# Shaping a minibinder against DinB

The target is the damage-inducible protein DinB from Acidobacteriota: MSRIQEIADQINEEIPATEKMLARIPDDKLDWKPHEKSMSLGQLAGHVADMYGWFDFVVGRDKLDFAEPYDYPQQFDSATLVAYLKKRVEDSHKTLQNAASDDVLNETWTLQNGDQILWQDKKNVVVRSTFGHIAHHRGQLAVYLRLLDIPVPAIYGPSADEGIM

The starting design is an 82-residue minibinder: MKKKIKYKPLPKGNIELLYDARDFMTFLARERIEQVPESEDTKLAEEAIEEADALDLDIQEGNDEIFDIIIQLSEFMERNKQ

Backbone model:
Amino acid sequence: MSRIQEIADQINEEIPATEKMLARIPDDKLDWKPHEKSMSLGQLAGHVADMYGWFDFVVGRDKLDFAEPYDYPQQFDSATLVAYLKKRVEDSHKTLQNAASDDVLNETWTLQNGDQILWQDKKNVVVRSTFGHIAHHRGQLAVYLRLLDIPVPAIYGPSADEGIM
Amino acid sequence: MKKKIKYKPLPKGNIELLYDARDFMTFLARERIEQVPESEDTKLAEEAIEEADALDLDIQEGNDEIFDIIIQLSEFMERNKQ
């Protein structure tokens, strides 16, 4: 199995838990924050959904340039969060399906703002880090749901709300 | 005195990508700090991470500051390879 196929398979393994969490977000709590310095629930949820598109950003492109516009939804609700997740997953699946070989993963990817290079690394490093960030922010999202008394779905194993109750 | 704006305003929607960039850079820098001996360089990187985590990325001033911090952390990681 190629490394590209392993990435695609791992994306698919992560989707069900994320979709469940986004579907449980109450539409009237999107502006809620656990602390004034924290992302709002809507910001965090949108961020988690968008990260599934980072495989397209990285594998399918040489760079991400903050000076170029990015079409990010201005408003979310639970249904549009789930729809956005599915869109970002499809973007990444198409890019991974079109990759000619694993050799693309050894290419350099650049984070920049106009002419200013901020960071460069191999695409494979950024791809691997993306899975960790999905898990990290999804863990944050689970805490937000708990603080709002919303049932937390099982992820990797049972939660207090699923699989043992 | 307000800090002058150093960068063009971000296009709408790009602020959400900036949260991602902060997360990547602060995470990688934290890992490197734990992998190398404590020094003035690691203390400055820790301070930069704390500053990054406190920034309001929804305003221009925070945007300008975070780009400078990302560069600082990238350079820290380059100086402190293995």

The target's site combines helices bearing H47, D50, W54, H133 and H137, a loop running from F66 to Y72, and strands carrying N113, Q116, L118 and W119. The binder lays its first helix across this surface, flanked by its N-terminal loop and third helix. All structures and changes in binding described here are computed, not measured.

Each mutant is made from the best design so far and compared with it. Substitutions are always in the binder.

## The first helix and its flanks

In the computational model, does F67->Y tighten or loosen the complex? It loosens it. This third-helix residue still touches the target's F66, N113 and L118, and gains a hydrogen bond to N113. Placing a hydroxyl among greasy neighbours may cost more than that bond repays, so phenylalanine stays.

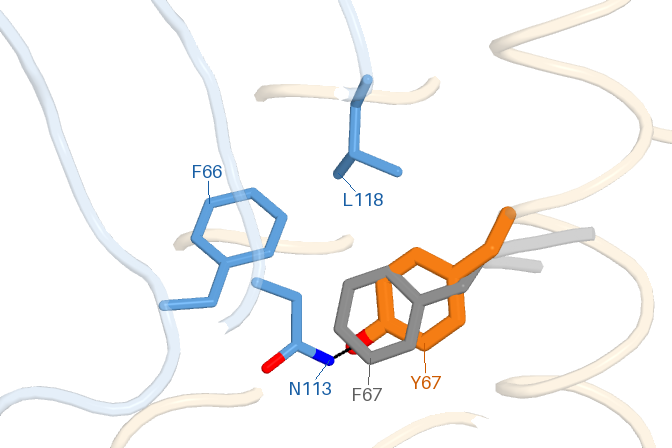
F67->Y beside target F66, N113 and L118, with the old side chain gray, the new one orange and the target's residues blue. Here and below, any dashes link polar atoms that lie close in one sampled model; the text follows the consensus of the predictions, so the two can differ.

Should P11->W/F24->S be considered a gain-of-binding mutant? No, it is predicted to lose binding. In the loop, tryptophan touches the target's P69 but not A67. In the first helix, serine hydrogen-bonds to the target's S129 but gives up the phenyl ring's contacts with W54 and T130. Either change could be responsible.

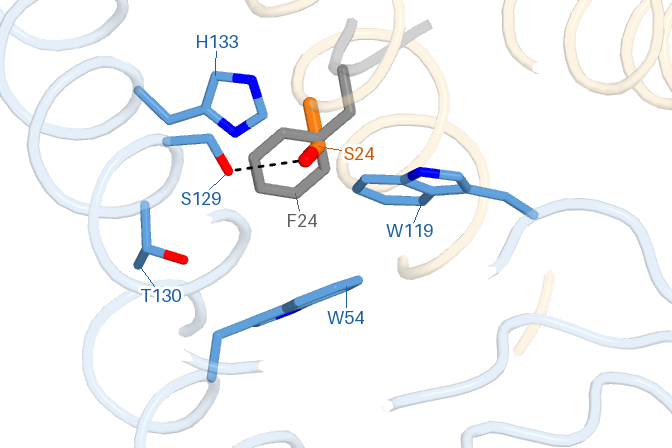
F24->S with target W54, W119, S129, T130 and H133.

Would D20->E make a stronger or a weaker candidate? Stronger, the model suggests. The longer acid keeps its hydrogen bond to the target's W54, loses the one to H47, and now touches D50 and M51. The extra methylene probably improves the fit, despite the like charge of D50 nearby. This becomes the best design so far.

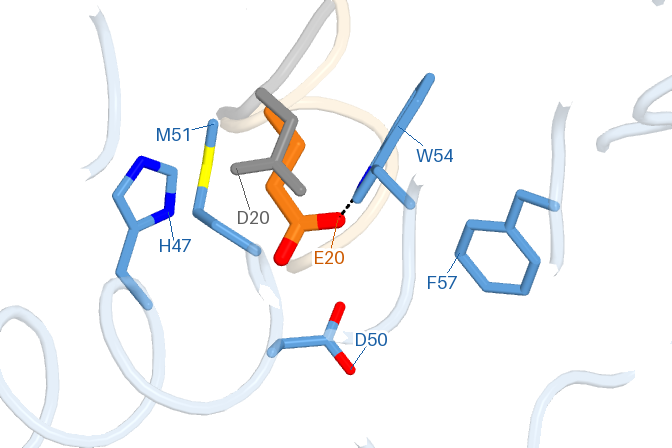
D20->E among target H47, D50, M51, W54 and F57.

What is the expected binding outcome of N14->Y/M25->L/I70->L? Probably much diminished binding, with no reliable placement of the binder. N14 had hydrogen-bonded to the target's backbone at F66, E68 and Y70, while M25 met W119 and I70 met L118. Tyrosine cannot reproduce the amide's bonding, which makes it a suspect, though it is not tested alone.

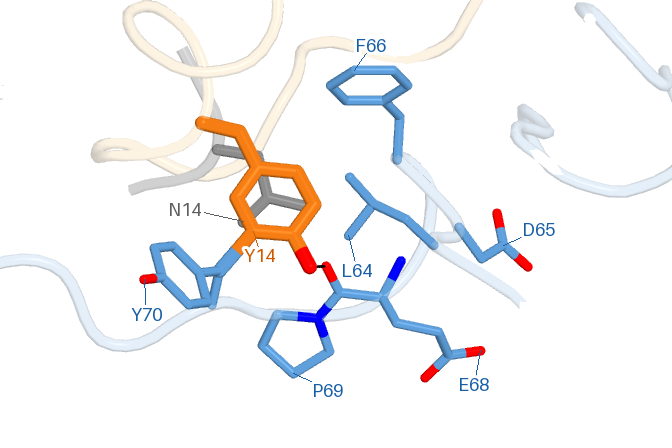
N14->Y beside target L64, D65, F66, E68, P69 and Y70.

Does K8->G/L17->K/F67->K tighten or loosen the modelled complex? It loosens it greatly, and no dependable pose emerges. K8 had no lasting contact, but L17 lay against the target's F57, F66 and Y70, and F67 against F66, N113 and L118. Putting charges in these largely hydrophobic places is a likely cause.

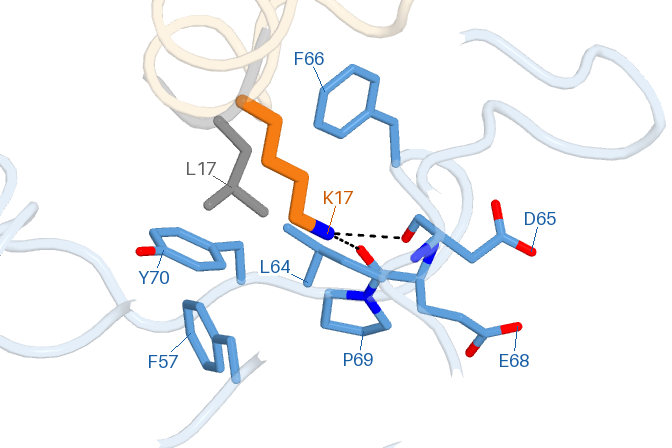
L17->K with target F57, L64, D65, F66, E68, P69 and Y70.

## Facing the target's helices and aromatic loop

Does A21->S count as a gain of binding? No, the prediction is about neutral. Alanine touches the target's F66, and serine only grazes W54, F66 and L111. Swapping one small side chain for another seems to matter little, and alanine stays.

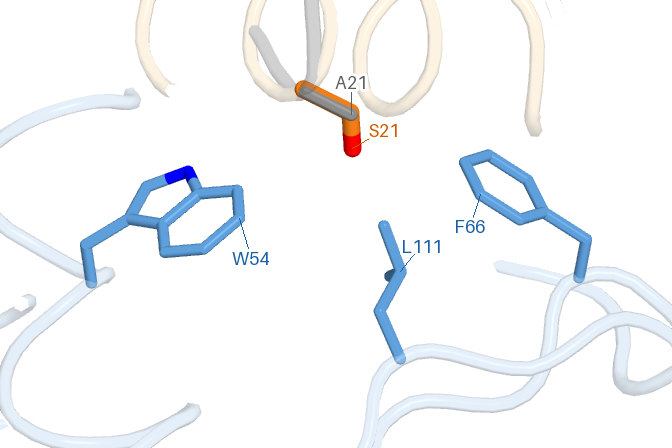
A21->S near target W54, F66 and L111.

Would E16->L be a stronger or a weaker candidate? Weaker, by prediction. Leucine keeps contact with the target's H47 and Y72 and removes a like charge near D50. However, it loses a hydrogen bond to H47 and sets a greasy group against D50, which may be a poor match.

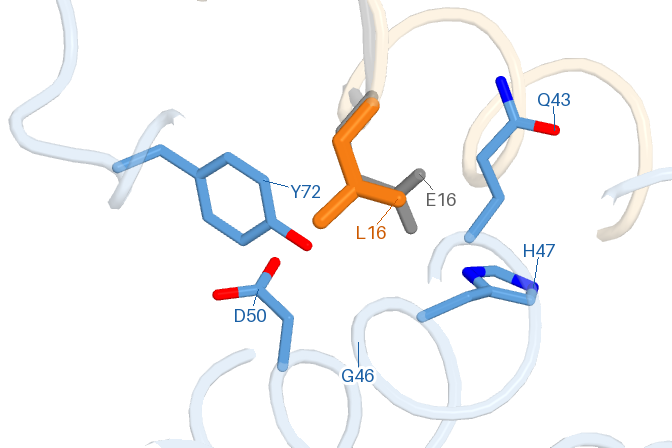
E16->L with target Q43, G46, H47, D50 and Y72.

What binding is expected from E16->V? Probably unchanged binding, so glutamate stays. Valine rests against the target's Y70 and Y72, away from H47 and D50. It also lacks glutamate's hydrogen bond, so losing that bond does not by itself explain leucine's result. Where the hydrophobic group lands may matter more.

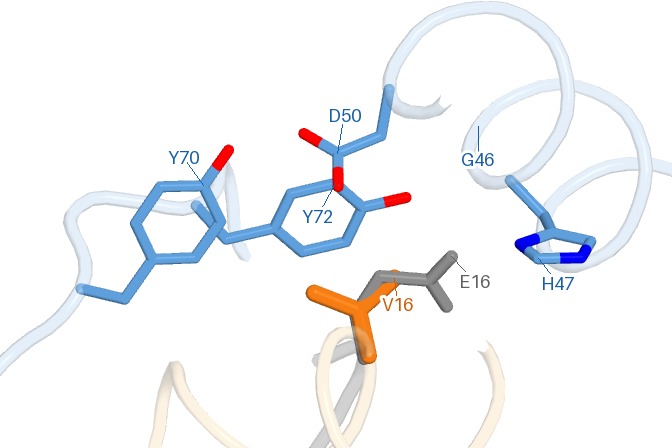
E16->V with target G46, H47, D50, Y70 and Y72.

In the model, does L17->I tighten or loosen the complex? Neither, and leucine is retained. Isoleucine keeps the target's F66 and Y70 and trades F57 for L64. This hydrophobic patch appears to accept either shape.

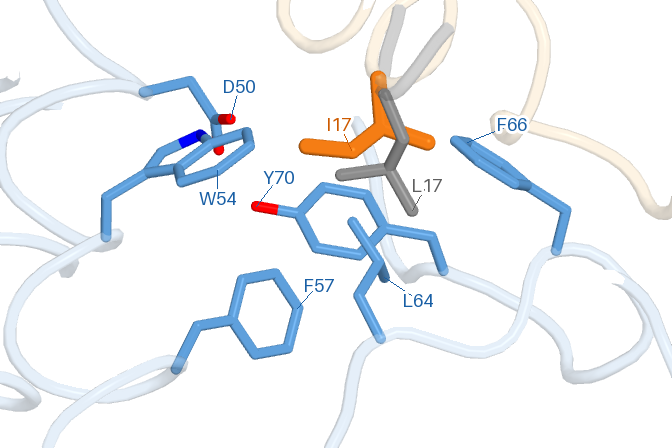
L17->I with target D50, W54, F57, L64, F66 and Y70.

Should E20->D/D23->V be considered a gain-of-binding mutant? No, it shows a large predicted loss. Position 20 returns to the less favored aspartate, here without a hydrogen bond to the target's W54. Valine at 23 touches H47, H133 and H137, but cannot keep the hydrogen bonds that aspartate made to H47 and H137. Both changes plausibly contribute.

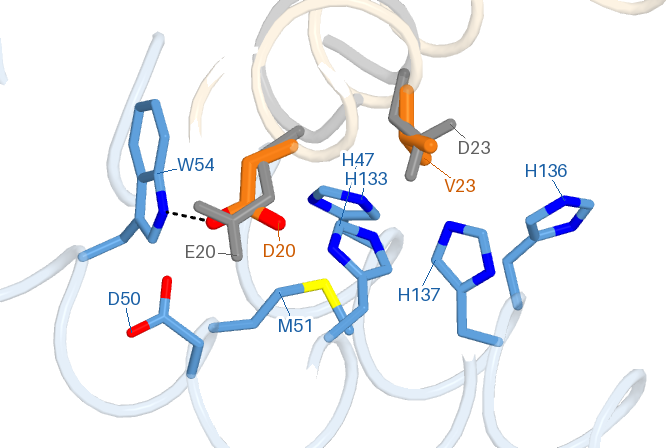
E20->D/D23->V with target H47, D50, M51, W54, H133, H136 and H137.

Is F24->Y a stronger or a weaker candidate? Neither; it seems equivalent in the model. The ring stays among the target's M51, W54, W119, V126 and H133, and tyrosine adds a hydrogen bond to T130. The hydroxyl is accommodated without evident benefit, so phenylalanine remains.

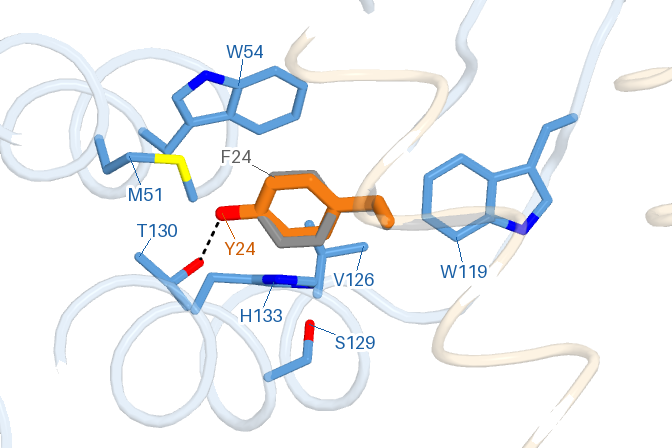
F24->Y among target M51, W54, W119, V126, S129, T130 and H133.

## Along the target's strands and loop

What is the expected outcome of Y7->W/F27->N/L28->V? Probably diminished binding. In the binder's loop, tryptophan adds the target's N113 and L118 to the existing Q116 contact. The smaller first-helix residues lose contacts, position 27 with the target's S129 and position 28 with V125. A salt bridge from binder E31 to target R128 also disappears. These losses may outweigh the gain.

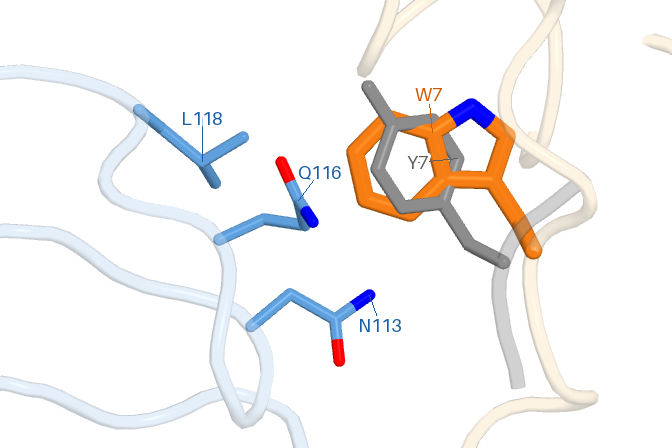
Y7->W beside target N113, Q116 and L118.

Does Y19->K/A21->I tighten or loosen the computed complex? It tightens it. Position 19 only brushes the target's Q43 with either side chain. Isoleucine at 21 reaches beyond F66 to W54 and L111, the residues that serine merely grazed. Filling this hydrophobic space is the likelier explanation, although lysine's share is unknown. Both substitutions enter the best design so far.

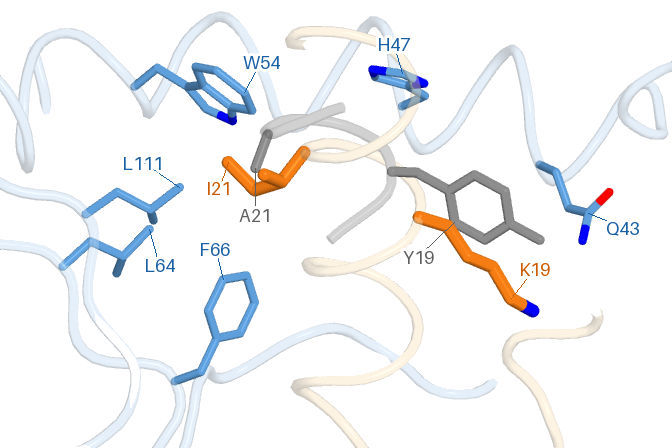
Y19->K/A21->I with target Q43, H47, W54, L64, F66 and L111.

Should G13->E/N63->S/E65->R be considered a gain-of-binding mutant? Yes, it is predicted to gain binding, and all three substitutions carry forward. Glutamate meets the target's P69, where glycine only skimmed Y70, Y72 and Q74, and it may also steady the start of the first helix. Positions 63 and 65, in the third helix, make no lasting target contact before or after. The binder's I5, Y7 and K8 gain contacts with the target's Q116, N113 and A67, respectively, but no single substitution can be credited.

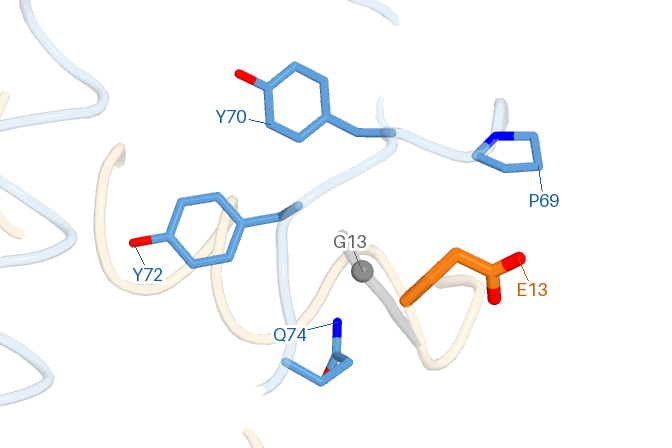
G13->E with target P69, Y70, Y72 and Q74.

Would P11->I be a stronger or a weaker candidate? Much weaker, the model suggests, and it cannot place the binder with confidence. Proline touches only the target's A67, so contacts do not explain a loss this large. Loop shape may be involved, though the earlier mutant with tryptophan here kept its pose, so proline's absence is unlikely to be the whole reason.

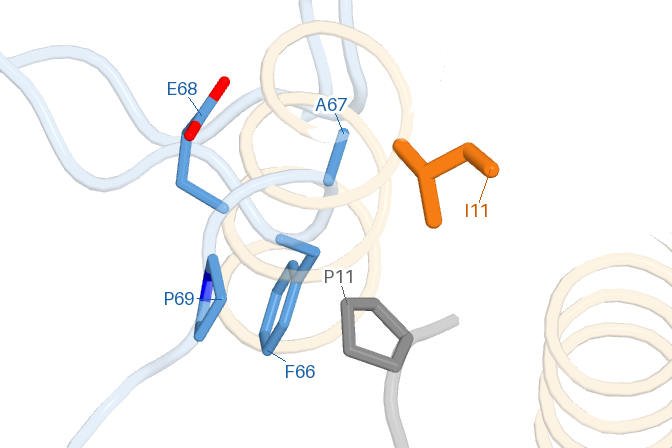
P11->I, laid onto the earlier design's pose, with target F66, A67, E68 and P69.

What is the expected binding outcome of E16->R/L17->H/L18->A? Probably greatly diminished binding. Arginine keeps the contact with the target's Y72, but histidine loses F57 and L64, and alanine scarcely reaches F66. The binder's E20 also loses its hydrogen bond to target W54. Thinner hydrophobic cover around the target's F66 is a plausible cause.

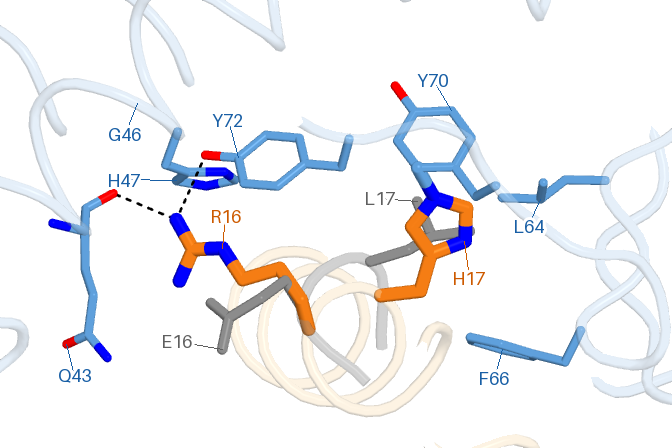
E16->R and L17->H with target Q43, G46, H47, L64, F66, Y70 and Y72.

In the model, does N14->R/F24->K/M25->W tighten or loosen the complex? It loosens it greatly, and the binder shifts. Arginine loses asparagine's hydrogen bonds to the target's loop backbone. Lysine keeps only W119 of the phenyl ring's partners, and tryptophan trades contact with W119 for a hydrogen bond to the target's L118 backbone. Disturbing both the polar anchor and the aromatic pocket probably accounts for the loss.

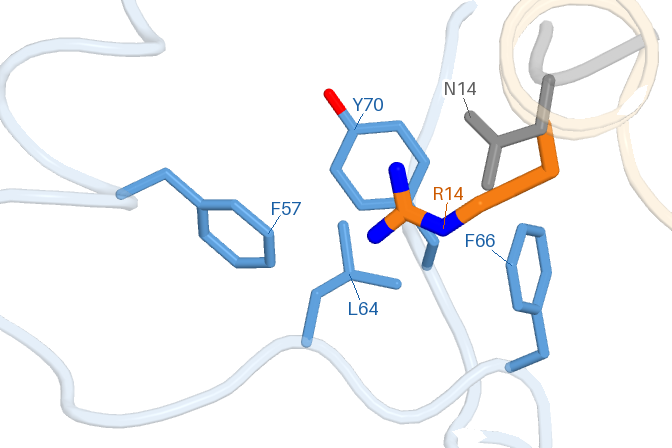
N14->R, with the old binder laid onto the new pose, beside target F57, L64, F66 and Y70.

## The interface as a whole

The best design overall carries G13->E/Y19->K/D20->E/A21->I/N63->S/E65->R. It is predicted to bind far better than the starting design, with a confidently modelled interface.

Its sequence is: MKKKIKYKPLPKENIELLKEIRDFMTFLARERIEQVPESEDTKLAEEAIEEADALDLDIQEGSDRIFDIIIQLSEFMERNKQ

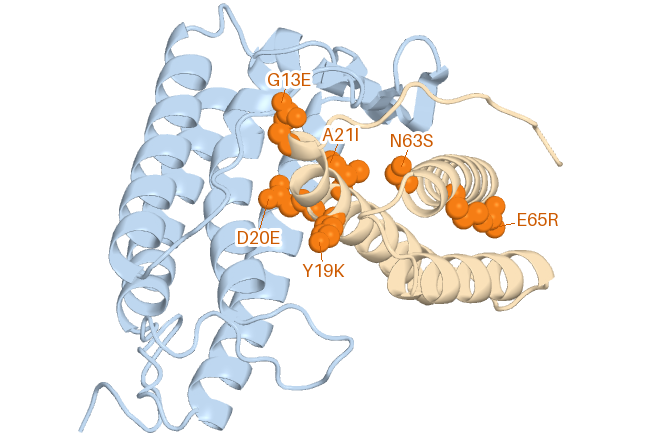
The final complex, with the target pale blue, the binder pale orange and the side chains that differ from the start as orange spheres.

The predictions favor hydrophobic cover around the target's F66 and W54. The binder supplies it with leucine or isoleucine at 17, leucine at 18, isoleucine at 21, and phenylalanine rather than tyrosine at 67. Position 24 takes either phenylalanine or tyrosine in the pocket between the target's W54, W119 and H133. The binder's M25, F27 and L28 extend this cover over the target's W119 and H133.

Among polar contacts, the predictions favor asparagine at binder position 14 for the target's loop backbone, glutamate over aspartate at 20 beside H47 and W54, and aspartate at 23 among the histidines. They also favor proline over isoleucine at 11, and glutamate or valine over leucine at 16. The cases for positions 14, 18, 21, 23, 25, 27 and 28 rest on combined substitutions and are less certain, as is any benefit from the changes at 13, 19, 63 and 65.

The model argues against putting charges into the hydrophobic patches, shrinking the side chains that cover them, or replacing the polar anchors. It also cautions against adding a hydroxyl just to gain a hydrogen bond, since neither phenylalanine-to-tyrosine change improves predicted binding.